The target was the endoribonuclease YbeY from Bacillota.

Target sequence: MPLITAVVPEDLDVRMEWFELLQQVGEEMLDQEGMTGAEVSLLLTNDTHIHELNKKWRGIDAPTDVLSFALREGERILLPAEGQPELLGDVVISVPRAQIQAEKYDHSVERELAFLLTHGILHLLGYDHQTRSDAETMEIRQEAVLSDLGLGRRGRGV

Starting minibinder: NFFKKFFKKKLKILKRFIKQAGATEEGEEIFKEIAKKEDSVEAFILALLYVQIFRRALKKRKKQ

Co-folded model of the target and the binder:
């Protein structure tokens, strides 16, 4: 199981079906990136908590949809414990923000959550989107996973 | 949905970063600060941020 998941606050509006889906998304994303067996910490939360993280770490006084907190710096910094999988870091998703975005873009919430998770995992692995070429690379790699799991955009798979 | 285990795993990672950075005395004060927040989401956020602070410090030392 690649994801170690928590939901905060406990009464956050989440569906049980999302946990198994996101495990599959995480597993396929990691397999594609050559990181089979690694772990990712996933926190599903609200706008309040992600806002606090965004402000405290990035200096941006606004909520956002996803944040990533890597443990690597291009390479492994922390020596792994014997017999333990490598933890890549934390992905933090605002569920209310994802729900609003899914409605706005006419996607399922499942696709939006999967999109944000794959985006977060690629950031944990050192991808960025500072240039158009970097953004295109991330988009291609994300969409490959989403399409393979039946979460792709209609008409994209030709 | 096991936030307590989730949070404890983050604390173990923080402890390992502090040890690797050689910052044991500073670590004592950091863990006291986190403990005041008990097992709250605020404590998790604080632990996560300290991990990132020590990650950056270790990166700078490797590049010297």
């Amino acid at each position: 199981m690649p994801l170690i998941t928590a939901v905060v606050p406990e009464d956050l509006d989440v569906r049980m079906e999302w946990f198994e889906l996101l495990q599959q998304v995480g597993e396929e994303m990691l397999d594609q990136e050559g990181m089979t067996g690694a772990e990712v910490s996933l926190l599903l939360t609200n706008d309040t908590h992600i806002h606090e993280l965004n402000k405290k770490w990035r200096g941006i006084d606004a909520p956002t949809d996803v944040l990533s907190f890597a443990l690597r710096e291009g390479e492994r910094i922390l020596l792994p414990a014997e017999g333990q999988p490598e933890l890549l870091g934390d992905v933090v998703i605002s569920v209310p923000r994802a729900q609003i975005q899914a409605e706005k873009y006419d996607h399922s919430v499942e696709r939006e959550l999967a999109f944000l998770l794959t985006h977060g995992i690629l950031h944990l692995l050192g991808y960025d989107h500072q240039t158009r070429s970097d953004a295109e690379t991330m988009e291609i790699r994300q969409e490959a996973v989403l399409s393979d799991l039946g979460l792709g955009r209609r008409g994209r798979g030709v | 949905n096991f936030f307590k285990k989730f949070f404890k795993k983050k604390l173990k990672i923080l402890k390992r970063f502090i040890k690797q950075a050689g910052a044991t005395e500073e670590g004592e004060e950091i863990f006291k600060e986190i403990a005041k927040k008990e097992d709250s989401v605020e404590a998790f956020i604080l632990a996560l941020l300290y991990v990132q602070i020590f990650r950056r410090a270790l990166k700078k030392r490797k590049k010297q």

Binding was never measured, and all structures and effects described here are computed predictions.

Round 1 tested p.Lys9Tyr in the binder's first helix, where the lysine packed against target Ile4 and formed a salt bridge with Glu39. The mutation made the binder no better or worse in the prediction, and the starting design remained the current lead. Tyrosine kept Ile4, reached Leu87 and hydrogen-bonded to Glu39, which may have offset the lost charge pair.

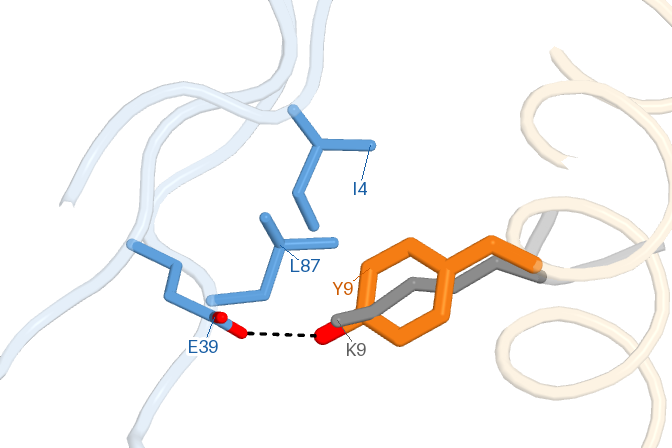
Binder p.Lys9Tyr beside target Ile4, Glu39 and Leu87, with the old side chain gray, the new one orange and target residues blue. Dashes in these pictures mark polar contacts in a single prediction; the text counts only contacts that most of the models share.

Round 2 tried p.Gln52Met in the third helix. The glutamine lay against target Trp57 and Phe69 and hydrogen-bonded to the backbone of Ala70. With methionine in place, predicted binding rose, and this design became the current lead. The hydrogen bond was gone, but both aromatic contacts remained. A flexible, nonpolar side chain probably suited those rings better than an amide, which is costly to strip of water.

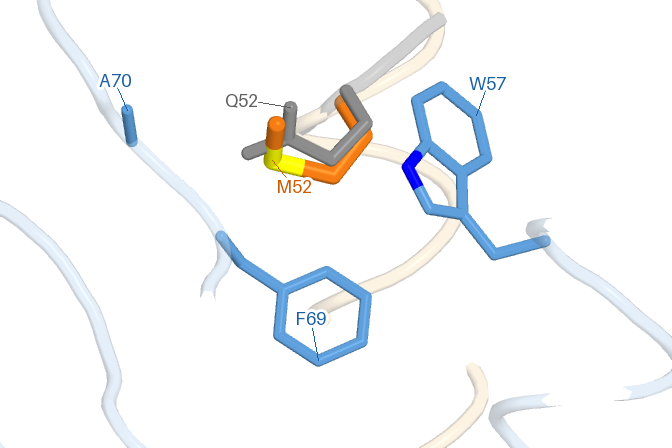
Binder p.Gln52Met with target Trp57, Phe69 and Ala70.

In round 3, p.Lys10Tyr replaced a first-helix lysine that formed a salt bridge with target Asp90. It was a large loss for predicted binding and was dropped. Tyrosine packed on Asp90 and hydrogen-bonded to it, but could not balance its charge. Binder Phe6 also lost target Thr5, Leu42 and Leu43, suggesting that the disturbance spread along the helix.

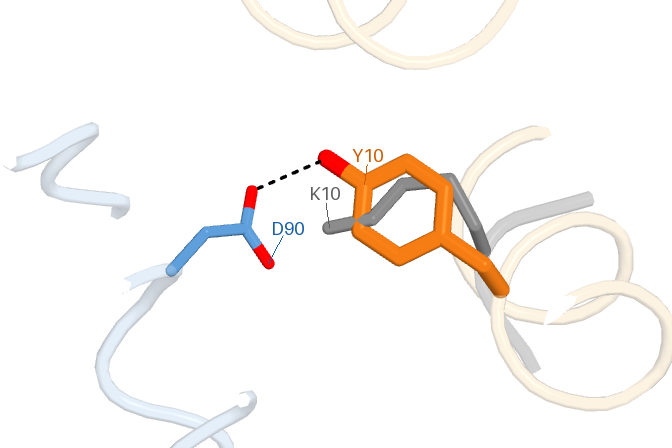
Binder p.Lys10Tyr with target Asp90.

Round 4 made p.Phe6Met, at a first-helix ring that rested on target strand residues Ile4, Thr5, Ala6, Ser41, Leu42 and Leu43. Introducing it left the modelled affinity essentially unchanged, so the current lead kept phenylalanine. Methionine held all of those contacts except Leu43, and binder Phe2 gained a backbone hydrogen bond to target Thr5. This patch apparently did not require an aromatic ring.

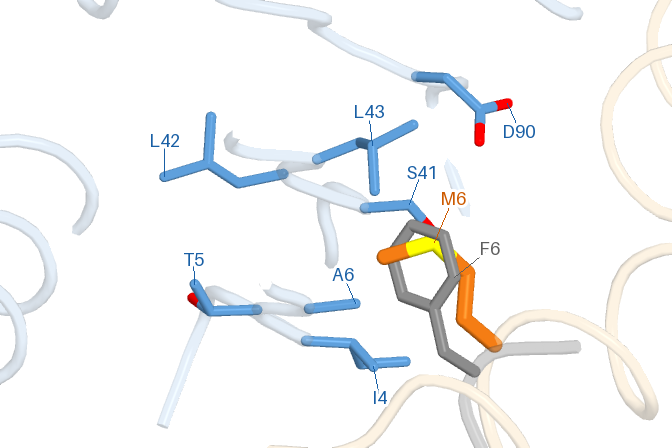
Binder p.Phe6Met amid target Ile4, Thr5, Ala6, Ser41, Leu42, Leu43 and Asp90.

Round 5 put p.Lys9Arg at the lysine that touched target Ile4 and paired with Glu39. It appeared inconsequential for predicted binding and was not kept. Arginine reproduced both interactions, as might be expected of another long, positive side chain.

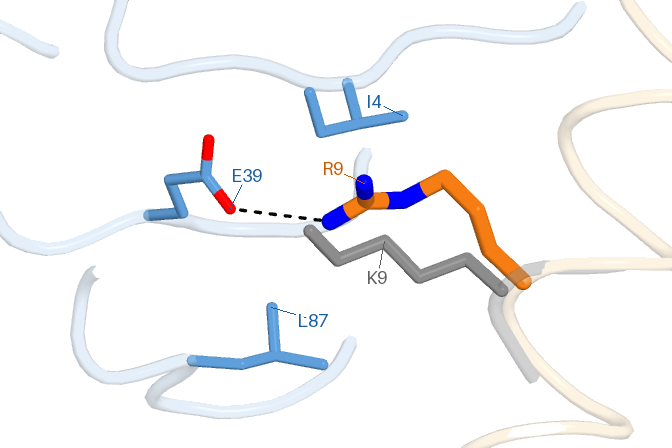
Binder p.Lys9Arg near target Ile4, Glu39 and Leu87.

Round 6 examined p.Arg56His in the third helix, where the arginine leaned on target Trp57. The mutant was predicted to bind much as before, and the current lead stood. Histidine made no lasting contact with the target, so the arginine's packing probably contributed little. Nearby, binder Lys59 traded its salt bridge with target Glu73 for a hydrogen bond to that residue's backbone and a contact with Ile77.

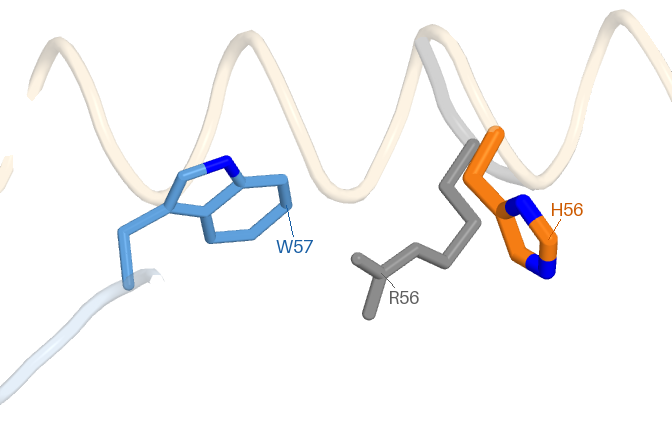
Binder p.Arg56His next to target Trp57.

Round 7 tested p.Lys59Ile, further along the third helix. The lysine packed on target Glu73 and formed a salt bridge with it. With isoleucine there, computed binding rose, and the design carrying p.Gln52Met + p.Lys59Ile became the current lead. Isoleucine still touched Glu73 and added Ile77 in the same loop. That nonpolar contact likely outweighed the lost salt bridge, especially as binder Arg55 still supplied Glu73 with a positive partner.

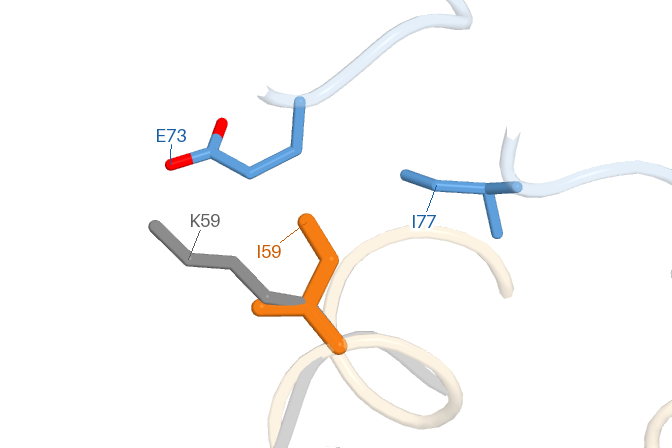
Binder p.Lys59Ile with target Glu73 and Ile77.

In round 8, p.Arg55Lys altered that third-helix arginine. Besides pairing with target Glu73, it packed on Ala70 and Leu71 and hydrogen-bonded to the backbones of Ala70 and Arg72. The mutation was a loss for modelled binding and was discarded. Lysine kept the salt bridge and both hydrogen bonds but packed on Ile77 instead of Ala70, while binder Gln20 lost its hydrogen bonds to the backbones of target Ile77 and Leu79. Charge alone seemed insufficient, and arginine's broad, flat tip may have held this loop in a better arrangement.

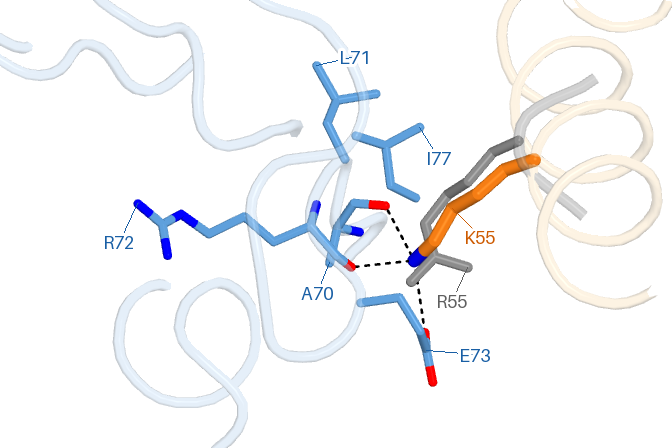
Binder p.Arg55Lys among target Ala70, Leu71, Arg72, Glu73 and Ile77.

Round 9 tried p.Phe6Trp, at the ring lying across target Ile4 to Ala6 and Ser41 to Leu43. Introducing it sharply decreased the predicted affinity, and it was set aside. Tryptophan lost Leu42 but kept the other contacts and added hydrogen bonds to Ser41 and the backbone of Ile4. The contacts did not explain so large a drop, though the bigger ring may have fitted poorly.

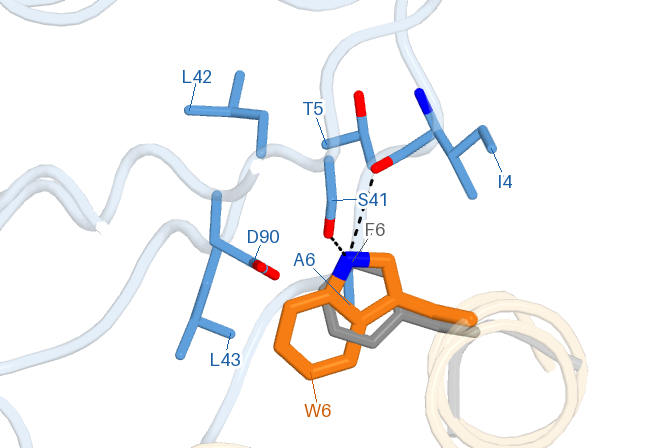
Binder p.Phe6Trp amid target Ile4, Thr5, Ala6, Ser41, Leu42, Leu43 and Asp90.

Round 10 made p.Phe6Ser, at the same phenylalanine on the target's strands. It appeared detrimental to computed binding, and the current lead was retained. Serine only grazed Ile4, Ala6 and Ser41. Together with the methionine and tryptophan results, this suggested a site that needed nonpolar bulk within a size limit.

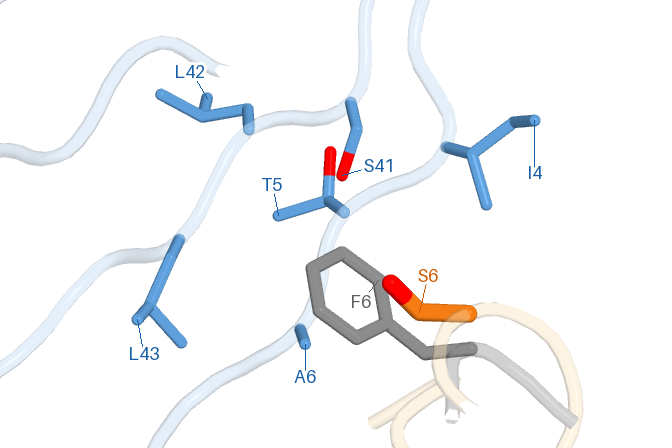
Binder p.Phe6Ser with target Ile4, Thr5, Ala6, Ser41, Leu42 and Leu43.

Round 11 examined p.Met52Phe, where the methionine packed on target Trp57 and Phe69. The mutation made the binder bind far worse in the prediction, so methionine stayed. Phenylalanine touched Trp57 but lost Phe69. Both glutamine and methionine had reached the two rings, so an unbranched, flexible chain probably fitted where a rigid ring could not.

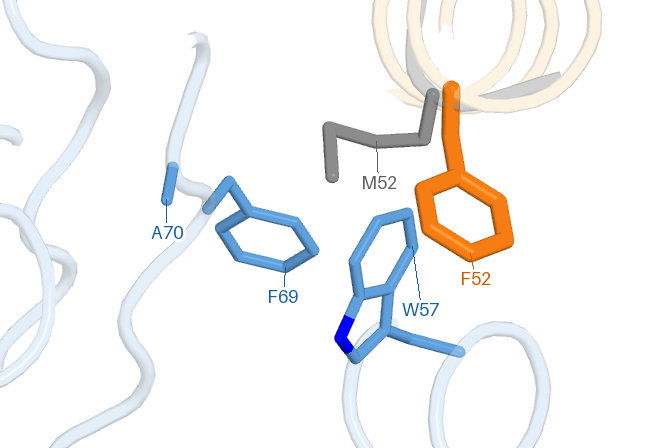
Binder p.Met52Phe with target Trp57, Phe69 and Ala70.

In round 12, p.Lys10Met replaced the lysine paired with target Asp90. With methionine in place, predicted binding fell steeply, and the mutation was dropped. The new side chain hardly reached Asp90, and binder Phe44 lost its contact with target Leu43. Methionine is close to lysine in shape, which pointed to the missing positive charge as the likely cause.

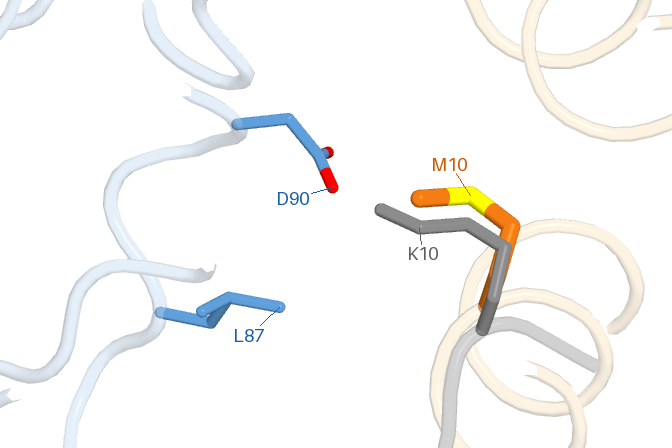
Binder p.Lys10Met near target Leu87 and Asp90.

Round 13 tested p.Arg55Tyr, at the arginine that engaged the target from Ala70 to Glu73. It was a loss for computed binding and was not carried forward. Tyrosine hydrogen-bonded to the backbones of Leu71, Arg72 and Glu73 and packed on Leu71 and Glu73, but gave up the salt bridge and all contact with Ala70. As with lysine here, binder Gln20 lost its hydrogen bond to target Ile77, again suggesting that arginine helped seat the wider loop.

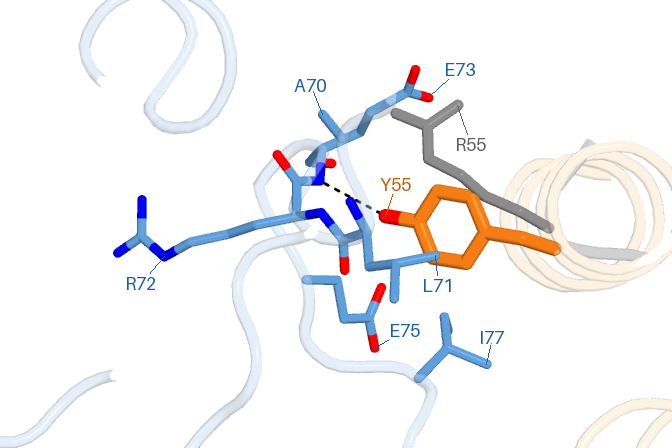
Binder p.Arg55Tyr among target Ala70, Leu71, Arg72, Glu73, Glu75 and Ile77.

Round 14 tried p.Lys10Leu, once more at the salt bridge to target Asp90. Introducing it greatly decreased the modelled affinity, and the current lead was unchanged. The mutant could not be placed on the target with confidence, so no contacts could be read. Like tyrosine and methionine, leucine had no charge to offer Asp90, the simplest explanation for all three results.

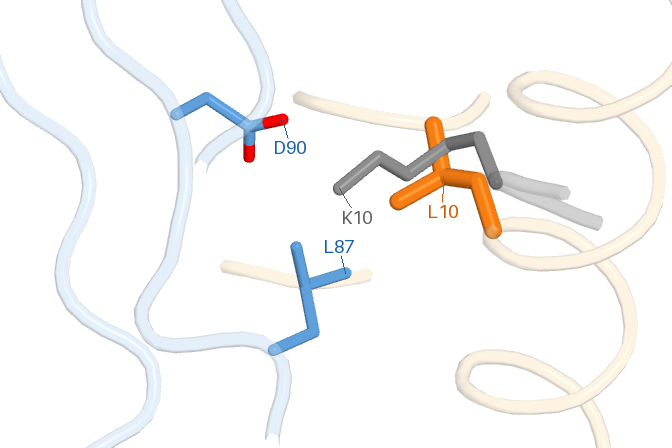
Binder p.Lys10Leu with target Leu87 and Asp90.

Round 15 made p.Phe17Lys in the first helix, where the ring packed on target loop residues Leu71 and Leu78. It appeared highly detrimental to predicted binding and was discarded. No reliable bound arrangement emerged. Presumably the two leucines needed a hydrophobic partner, and a charged amine was costly to place between them.

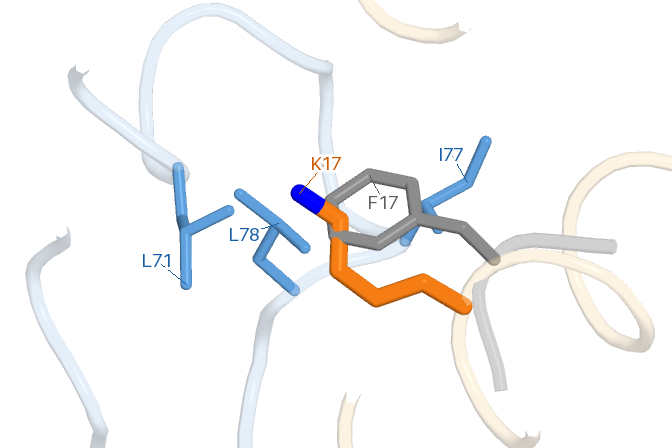
Binder p.Phe17Lys with target Leu71, Ile77 and Leu78.

Round 16 examined p.Ile53Asp, at a third-helix isoleucine that only brushed target Trp57. The mutant was predicted to bind about as well as the current lead and did not replace it. Aspartate made similarly faint contact, so this position probably lay too far toward the edge of the interface for its chemistry to matter much.

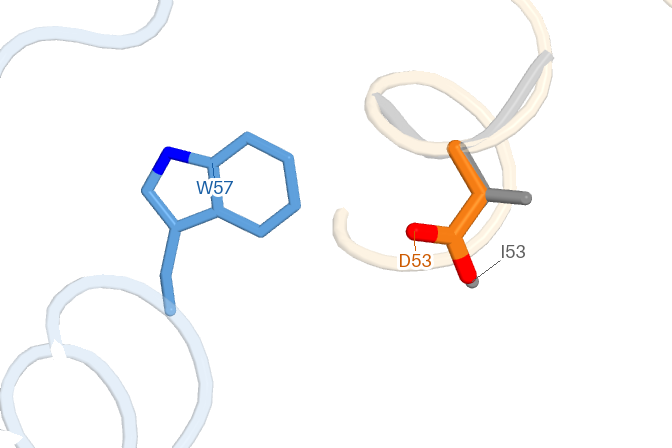
Binder p.Ile53Asp beside target Trp57.

The best design overall was the lead from round 7, carrying p.Gln52Met + p.Lys59Ile. It was predicted to bind far better than the starting design, and its interface was modelled with confidence.

Final minibinder: NFFKKFFKKKLKILKRFIKQAGATEEGEEIFKEIAKKEDSVEAFILALLYVMIFRRALIKRKKQ

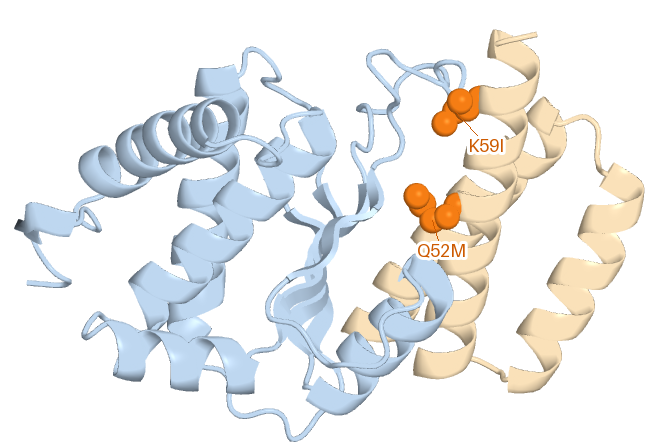
The final complex, with the target pale blue, the binder pale orange and the side chains that differ from the start as orange spheres.

On the binder's first helix, the predictions favored a medium-to-large hydrophobic residue at position 6, phenylalanine or methionine, over the target strands around Ile4 and Leu42. They also favored lysine at position 10, facing target Asp90, and Phe17 against target Leu71 and Leu78. On the third helix, they preferred flexible, nonpolar Met52 against target Trp57 and Phe69, Arg55 along the stretch from Ala70 to Glu73, and Ile59 against Ile77. Binder positions 9, 53 and 56 tolerated the substitutions tried. Binder Val41, Phe44, Ile45, Leu48 and Leu49 supplied further packing but were never varied.

The predictions argued against serine or tryptophan at binder position 6, an uncharged residue at 10, lysine at 17, phenylalanine at 52, and lysine or tyrosine at 55. Extra hydrogen bonds did not rescue side chains that otherwise seemed ill suited. In these models, the target rewarded well-fitted nonpolar packing alongside the positive partners for its Asp90 and Glu73 at binder positions 10 and 55.